Target, a bacterial lipoprotein: MRPTRSAGRGYRLARTGVVVAAVLGAGCGYRFQPWGASLPEGVGQVCAPIFANETPEPALENLFTRYLRQQLIQAGRLASAPGCTSTVEGAVLNVWASPTIIASNYRVFTTVRLRLVKEGQVLSETVVSGTEDYLQGRGNVLEAEANRQAALARLAETLMRDGYDRLASTW

Starting binder, a helical minibinder of 72 residues: SIDEDFLIEAFEALLQTYLKNGGRLPPDSANFLRVLMELIDEEDPREFRRKMRNREFRRLYNILRRIYREMQ

Folding the sequences together gives this model.
Amino acid sequence: MRPTRSAGRGYRLARTGVVVAAVLGAGCGYRFQPWGASLPEGVGQVCAPIFANETPEPALENLFTRYLRQQLIQAGRLASAPGCTSTVEGAVLNVWASPTIIASNYRVFTTVRLRLVKEGQVLSETVVSGTEDYLQGRGNVLEAEANRQAALARLAETLMRDGYDRLASTW
Amino acid sequence: SIDEDFLIEAFEALLQTYLKNGGRLPPDSANFLRVLMELIDEEDPREFRRKMRNREFRRLYNILRRIYREMQ
Repeated sequence: MRPTRSAGRGYRLARTGVVVAAVLGAGCGYRFQPWGASLPEGVGQVCAPIFANETPEPALENLFTRYLRQQLIQAGRLASAPGCTSTVEGAVLNVWASPTIIASNYRVFTTVRLRLVKEGQVLSETVVSGTEDYLQGRGNVLEAEANRQAALARLAETLMRDGYDRLASTW
Repeated sequence: SIDEDFLIEAFEALLQTYLKNGGRLPPDSANFLRVLMELIDEEDPREFRRKMRNREFRRLYNILRRIYREMQ
């Protein structure tokens, strides 16, 4: 039996998080300017351009871009454009919602790709995926859509944290 | 490499959708399956072989791969 909880991210995050925490904790040279946080050797600040959206769902590019940038800001790694030599490029690859066996409960599935690119070369790539549940409500279409959007927001936060942790482990 | 537990859960949901719809996948679910299969096909062969050692993953993958072929 496989847990369907988004808490399964904790297991994946724990392995990635250990490496990321070591990298972040060992960093030196953090600056209050738009330069990156204290870093292990070889990696400075990055830009995070708007995501590609390869799904029919509108606005996912903005949602995921915002949460990735939030991670980078928290780590002190988000550069001010222009002039970046390093970027984190994101793409939302799919999104799908399916009913669960619990009445009025839906699960949204999403897969996202992140690439660390320096001077036009892909240095690292990771694919993060996950689910979030939401209630359809009691037939209220506006409530169901609001719940779906809230689930997507929670999922974006989780996936961008996990994705950043995985990318940072390779810096 | 795409997470094994995620794929198992996604394949289970796709199979249930297929069965509920009389042996067909509606367009949005069919597209979702296609993207997953393409991601798996692009994966490092070592990672795919690791996933195939898991009996549950292997069973679901084989079923959904057959359904995917039918859609082609």

The site lay on the target's β-strands, around L93, N94, W96, R107, F109, T111 and S129 to T131. The binder covered it with helices 1 and 2, and also reached R2 near the target's N-terminus. All structures and effects on binding described here were computed, not measured. Each round altered the current lead, initially the starting binder, and every substitution refers to a binder residue.

Round 1 tested F6N+D28W. In helix 1, F6 had rested on target F109, S129, G130 and T131, while D28 in helix 2 had lain against target W96. Per the predictions, the pair severely compromised binding. The variant could not be placed reliably on the target. Losing a broad aromatic face and crowding W96 with a second indole were both plausible causes, and this round could not separate them.

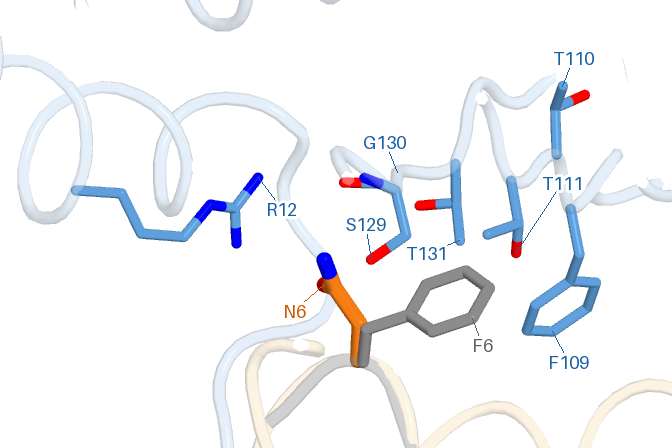
F6N overlaid on the earlier pose near target F109 and S129 to T131, with the old side chain gray, the new one orange and target residues blue. In every panel, a dashed line is a polar contact in that particular model; only those that persist from model to model count as bonds in the text.

Round 2 tried N54Q, at a loop residue that had only grazed target R2. There was reason to expect binding neither stronger nor weaker. Q54 made no lasting contact with the target, so the original touch was probably worth little.

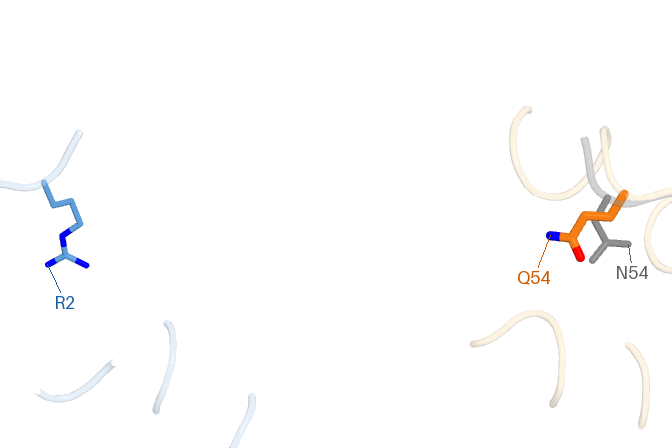
N54Q beside target R2.

Round 3 introduced D28K, reversing the charge of a residue that had leaned on target W96. Owing to this substitution, the modelled complex weakened sharply. K28 only skimmed W96, although binder L39 picked up target V127. Lysine can lie well along an indole, but here the short aspartate seemed the better fit. An acidic residue near the start of a helix can also stabilize it, which may have mattered.

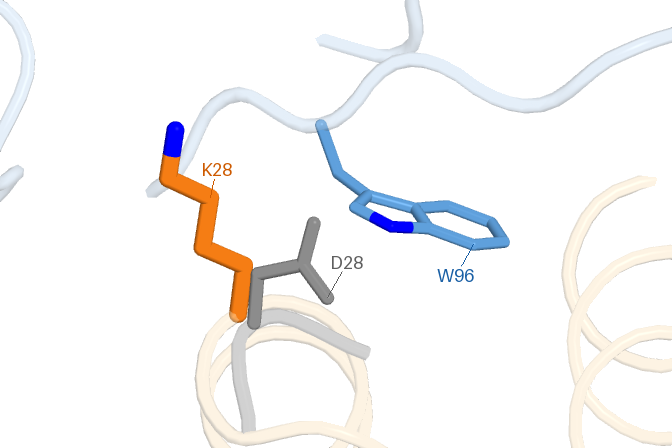
D28K beside target W96.

Round 4 made A10L in helix 1, where the alanine methyl had sat on target F109. Relative to the current lead, this greatly weakened the predicted association. L10 touched both W96 and F109, and binder F32 gained target V95, but binder D28 lost W96. The added bulk probably wedged the helices out of their close fit, at a cost the new contacts did not repay.

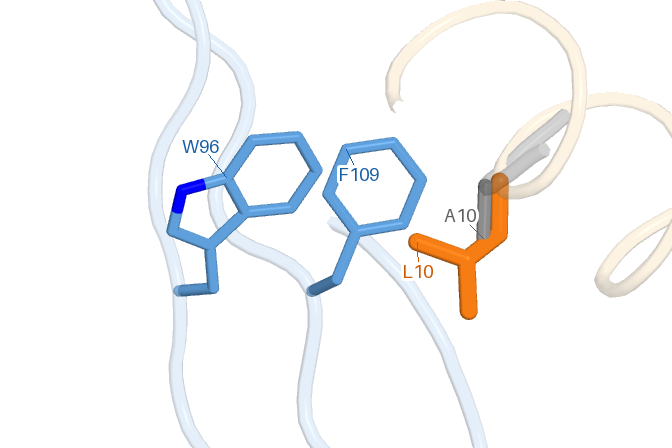
A10L with target W96 and F109.

Round 5 combined F32L+N54H. F32 in helix 2 had nestled among target N94, W96 and F109, and N54 had brushed target R2. In the computation, the pair appeared to compromise binding badly. L32 kept the same neighbours, H54 had no steady partner, and binder L39 gained target V127. Since position 54 had tolerated glutamine, suspicion fell on the loss of the ring between two target aromatics, though F32L was never tested alone.

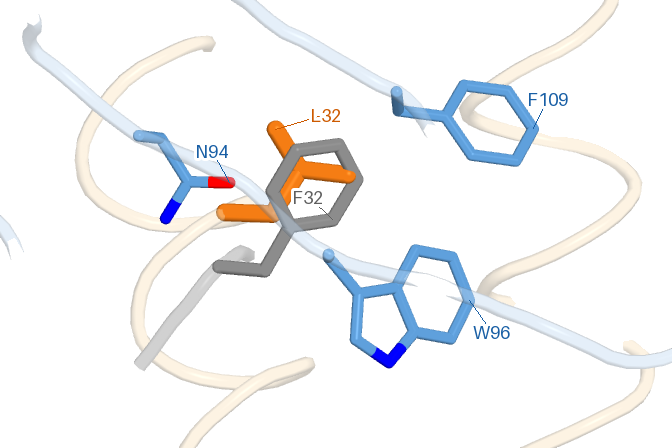
F32L among target N94, W96 and F109.

Round 6 paired F6Y+L39F. F6 had covered target F109 and S129 to T131, and L39 in helix 2 had met target L93 and T111. Binding was expected to be much weaker. No dependable bound arrangement emerged. Both substitutions enlarged side chains already in contact with the sheet, so either the added hydroxyl or the new ring might have been hard to accommodate.

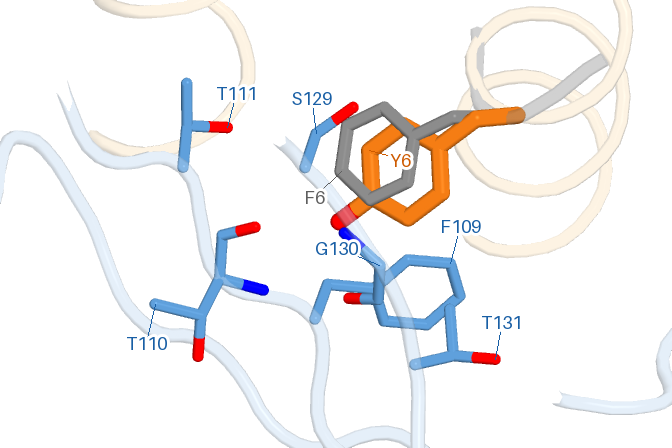
F6Y overlaid on the earlier pose, near target F109 to T111 and S129 to T131.

Round 7 tested D5N, neutralizing a helix 1 residue that had formed a salt bridge with target R2. The modelled complex stayed about as stable as before. N5 held no regular target contact. An exposed ion pair competes with water, which may explain why this one seemed dispensable.

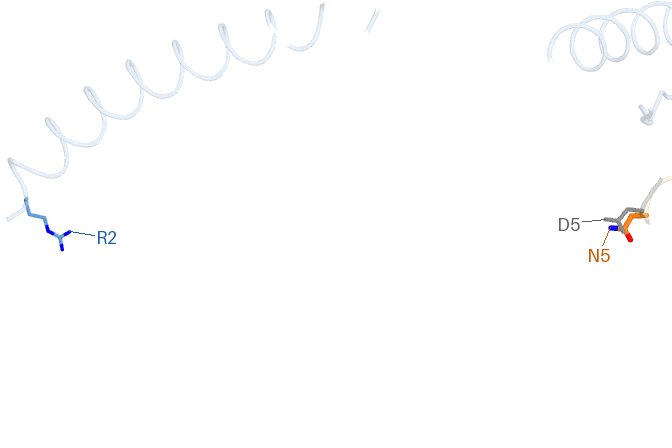
D5N beside target R2.

Round 8 brought E4Q+L14F, both in helix 1. E4 had made glancing contact with target R2, and L14 had pressed against target W96. Compared with the current lead, the predicted association was far weaker. Q4 lost touch with the target, while F14 still met W96. The contacts did not explain so large a drop. A rigid ring might have fitted less well than leucine, but the two effects were not separated.

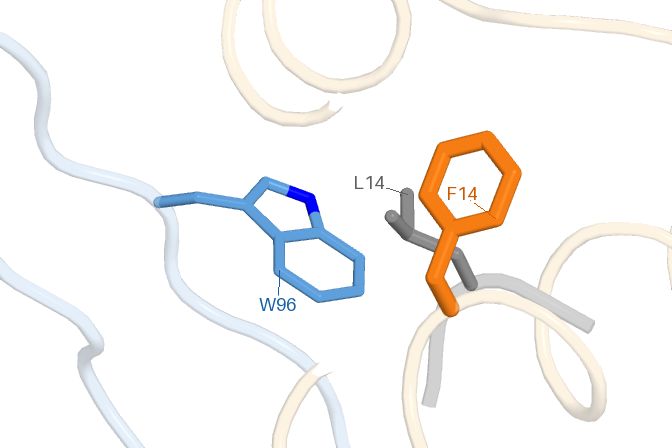
L14F beside target W96.

Round 9 tried F32Y, adding a hydroxyl to the ring that had sat among target N94, W96 and F109. Per the predictions, this heavily compromised binding. The binder took a different pose, with Y32 against target I73, G76 and L78 and hydrogen-bonded to the L78 backbone. The original niche probably lacked room or a partner for the hydroxyl. Taken with round 5, this suggested a close match to the shape of phenylalanine.

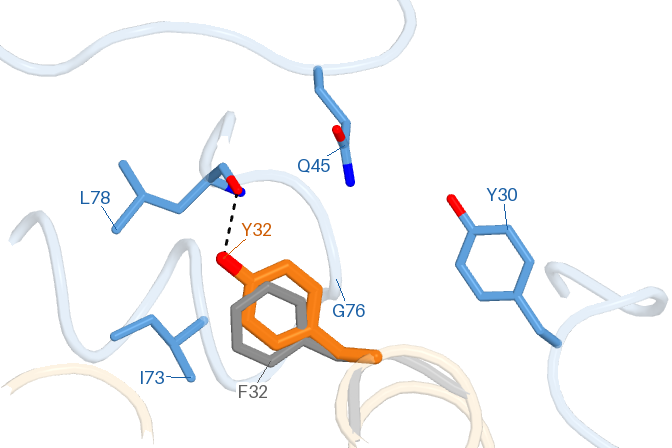
F32Y with the two binders superimposed, shown near target I73, G76 and L78.

Round 10 made F6S alone, replacing the ring that had spanned target F109 and S129 to T131. There was reason to expect far weaker binding. The prediction settled on no trustworthy pose, which this time could be traced to position 6. Glycine has no side chain, so target G130 probably offered a flat hollow that a phenyl ring could fill and serine could not.

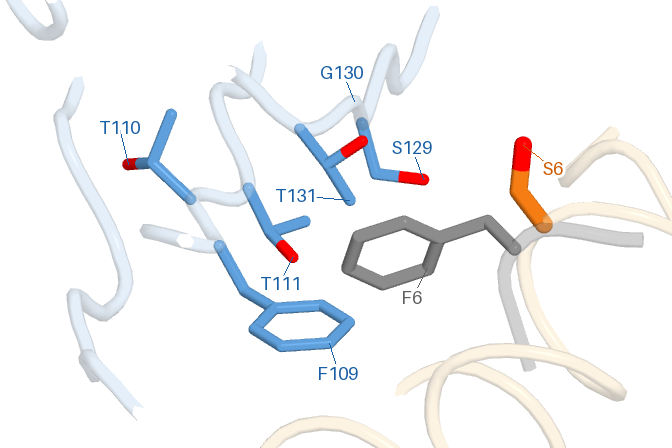
F6S near target F109 to T111 and S129 to T131.

Round 11 introduced S29Q in helix 2, where the serine had sat against target W96. With this substitution, the modelled complex weakened drastically. The binder's position became uncertain, leaving no new contacts to interpret. Glutamine was probably too long for a spot so near the indole.

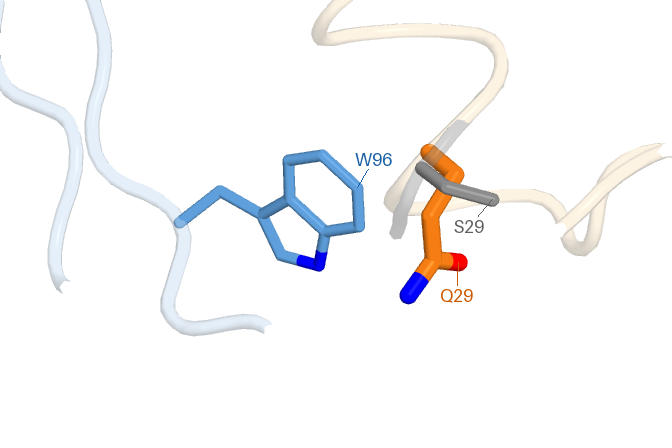
S29Q beside target W96.

Round 12 tested S29A, at the same serine facing target W96. Relative to the current lead, this strengthened the predicted association, and the variant became the new lead. A29 kept the W96 contact. Alanine is small, favors helices and has no hydroxyl to strip of water, so it plausibly suited a tight nonpolar spot that could not hold glutamine.

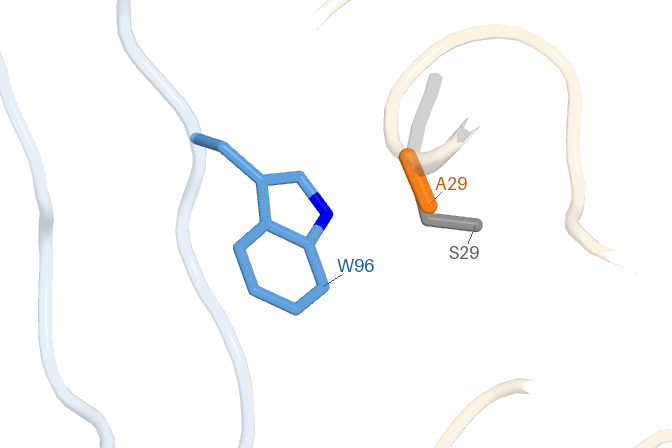
S29A beside target W96.

Round 13 added F6E+A13V to the lead carrying A29. F6 had lain over target F109 and S129 to T131, and A13 in helix 1 had touched target W96 and F109. The pair appeared, in the computation, to damage binding severely. No convincing placement was found. Trading the ring for a charge seemed explanation enough, given F6S, but β-branched valine is a poor helix former and might have contributed.

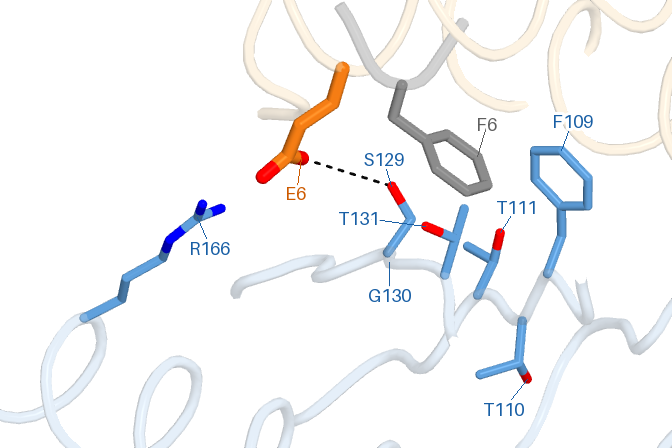
F6E near target F109 to T111, S129 to T131 and R166.

Round 14 tried E56K in helix 4. E56 had formed a salt bridge with target R2 in the starting design, but had no steady partner in the current lead. Binding was expected to remain about the same. K56 also stayed clear of the target, which probably made its charge unimportant.

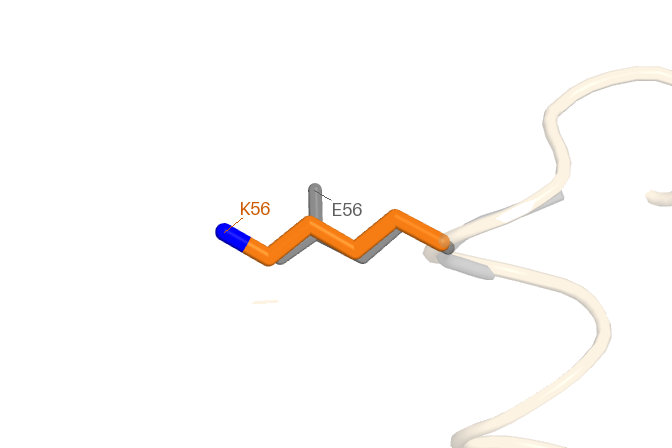
E56K, with no target residue close enough to draw.

Round 15 made E9D. In helix 1, E9 had lain against target R107 and F109 and formed a salt bridge with R107. The modelled complex held together much as before, and the substitution was not kept. The shorter D9 reached both residues only faintly and lacked the salt bridge. That pairing therefore seemed to add little, although an uncharged residue was never tried here.

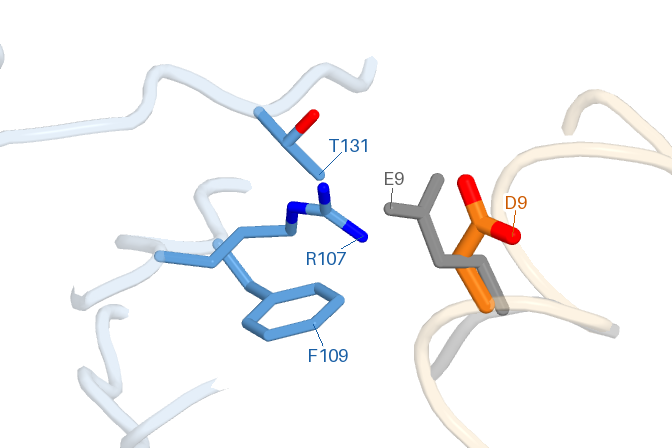
E9D with target R107, F109 and T131.

Round 16 combined E4I+V35S. E4 had no persistent target contact in the current lead, while V35 in helix 2 had rested on target L93 and N94. Together they strengthened the predicted association, and both were carried forward with A29. I4 remained off the interface. S35 gave up L93, stayed against N94 and formed a hydrogen bond with it. Matching a hydroxyl to this polar residue was an attractive explanation, but neither substitution was tested alone, and I4 might have acted indirectly.

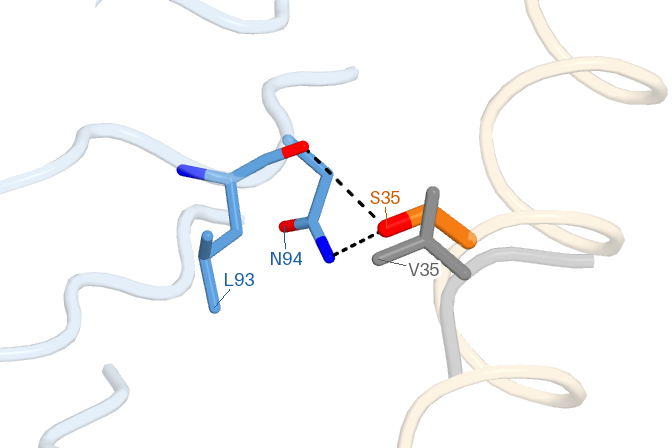
V35S with target L93 and N94.

Round 17 tested E56K+N62R, at two helix 4 positions without steady target contacts. Per the predictions, the pair appeared to be neutral, and the lead was unchanged. Neither new side chain engaged the target, so the extra positive charge probably just faced solvent.

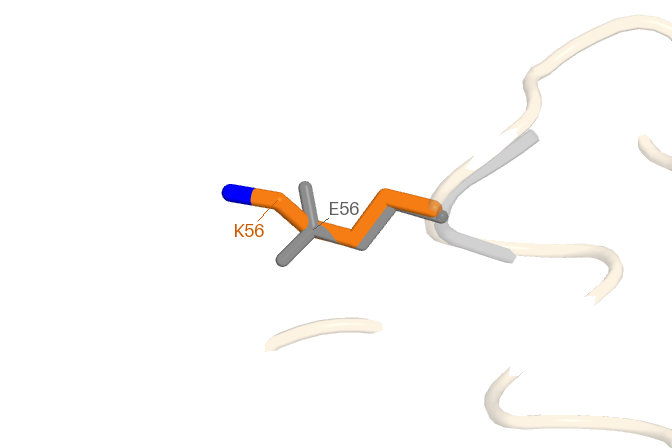
E56K, with no target residue within drawing range.

Round 18 introduced A13M, where the alanine had touched target W96 and F109. There was reason to expect no real change in binding, and the substitution was not adopted. M13 kept both contacts and extended to target S98, T100 and R107, while binder T17 lost its contact with W96. Flexible, unbranched methionine apparently found room along the sheet, but what it gained may have been offset by that loss.

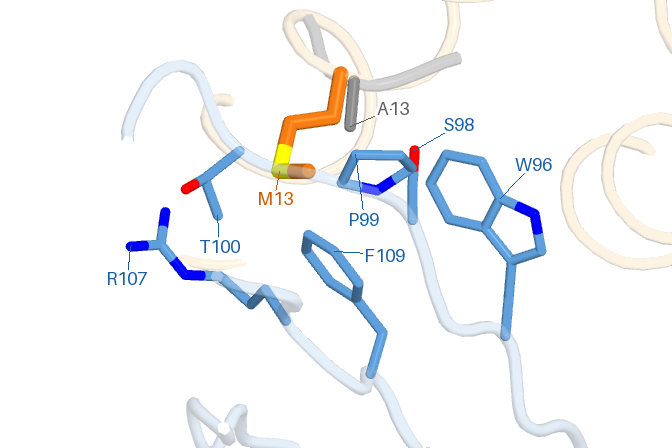
A13M with target W96, S98 to T100, R107 and F109.

The best design overall was the lead from round 16, carrying E4I+S29A+V35S. It was predicted to bind far better than the starting design, and its interface was modelled with confidence.

Final binder: SIDIDFLIEAFEALLQTYLKNGGRLPPDAANFLRSLMELIDEEDPREFRRKMRNREFRRLYNILRRIYREMQ

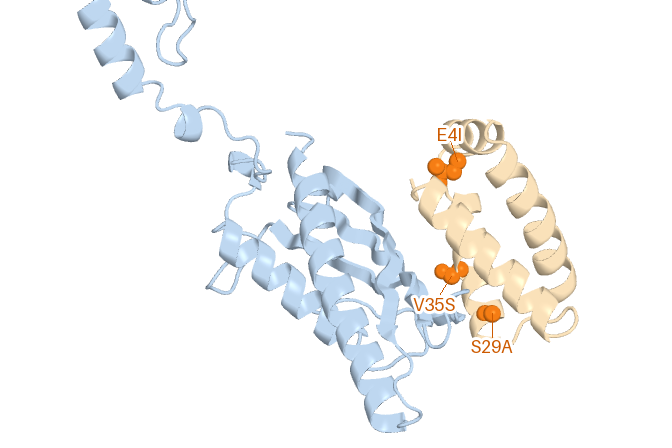
The final complex, with the target pale blue, the binder pale orange and the side chains that differ from the start as orange spheres.

The predictions favored a binder that fitted closely around the target's two aromatics, W96 and F109. Binder F6 covered F109 and the patch around G130, and binder F32 sat among N94, W96 and F109. Phenylalanine was the preferred side chain at both positions: every variant that replaced either fared far worse, with F6S and F32Y showing this in isolation.

Around these rings, the predictions favored compact binder residues: alanine at 10 against target F109, and aspartate at 28 and alanine at 29 against target W96. Binder position 13 accepted alanine or methionine. The leucines at 14, on target W96, and 39, on target L93 and T111, seemed best retained, although each was changed only as part of a pair. Serine at 35, hydrogen-bonded to target N94, was favored in company with isoleucine at 4.

The changes to avoid, by these predictions, were added bulk at binder positions 10 and 29, lysine at 28, and removing either phenylalanine ring or giving it a hydroxyl. The salt bridges to target R2 and R107 and the charge on helix 4 made little computed difference. Extra contacts alone brought no predicted gain, and the fit against W96 and F109 appeared to matter most.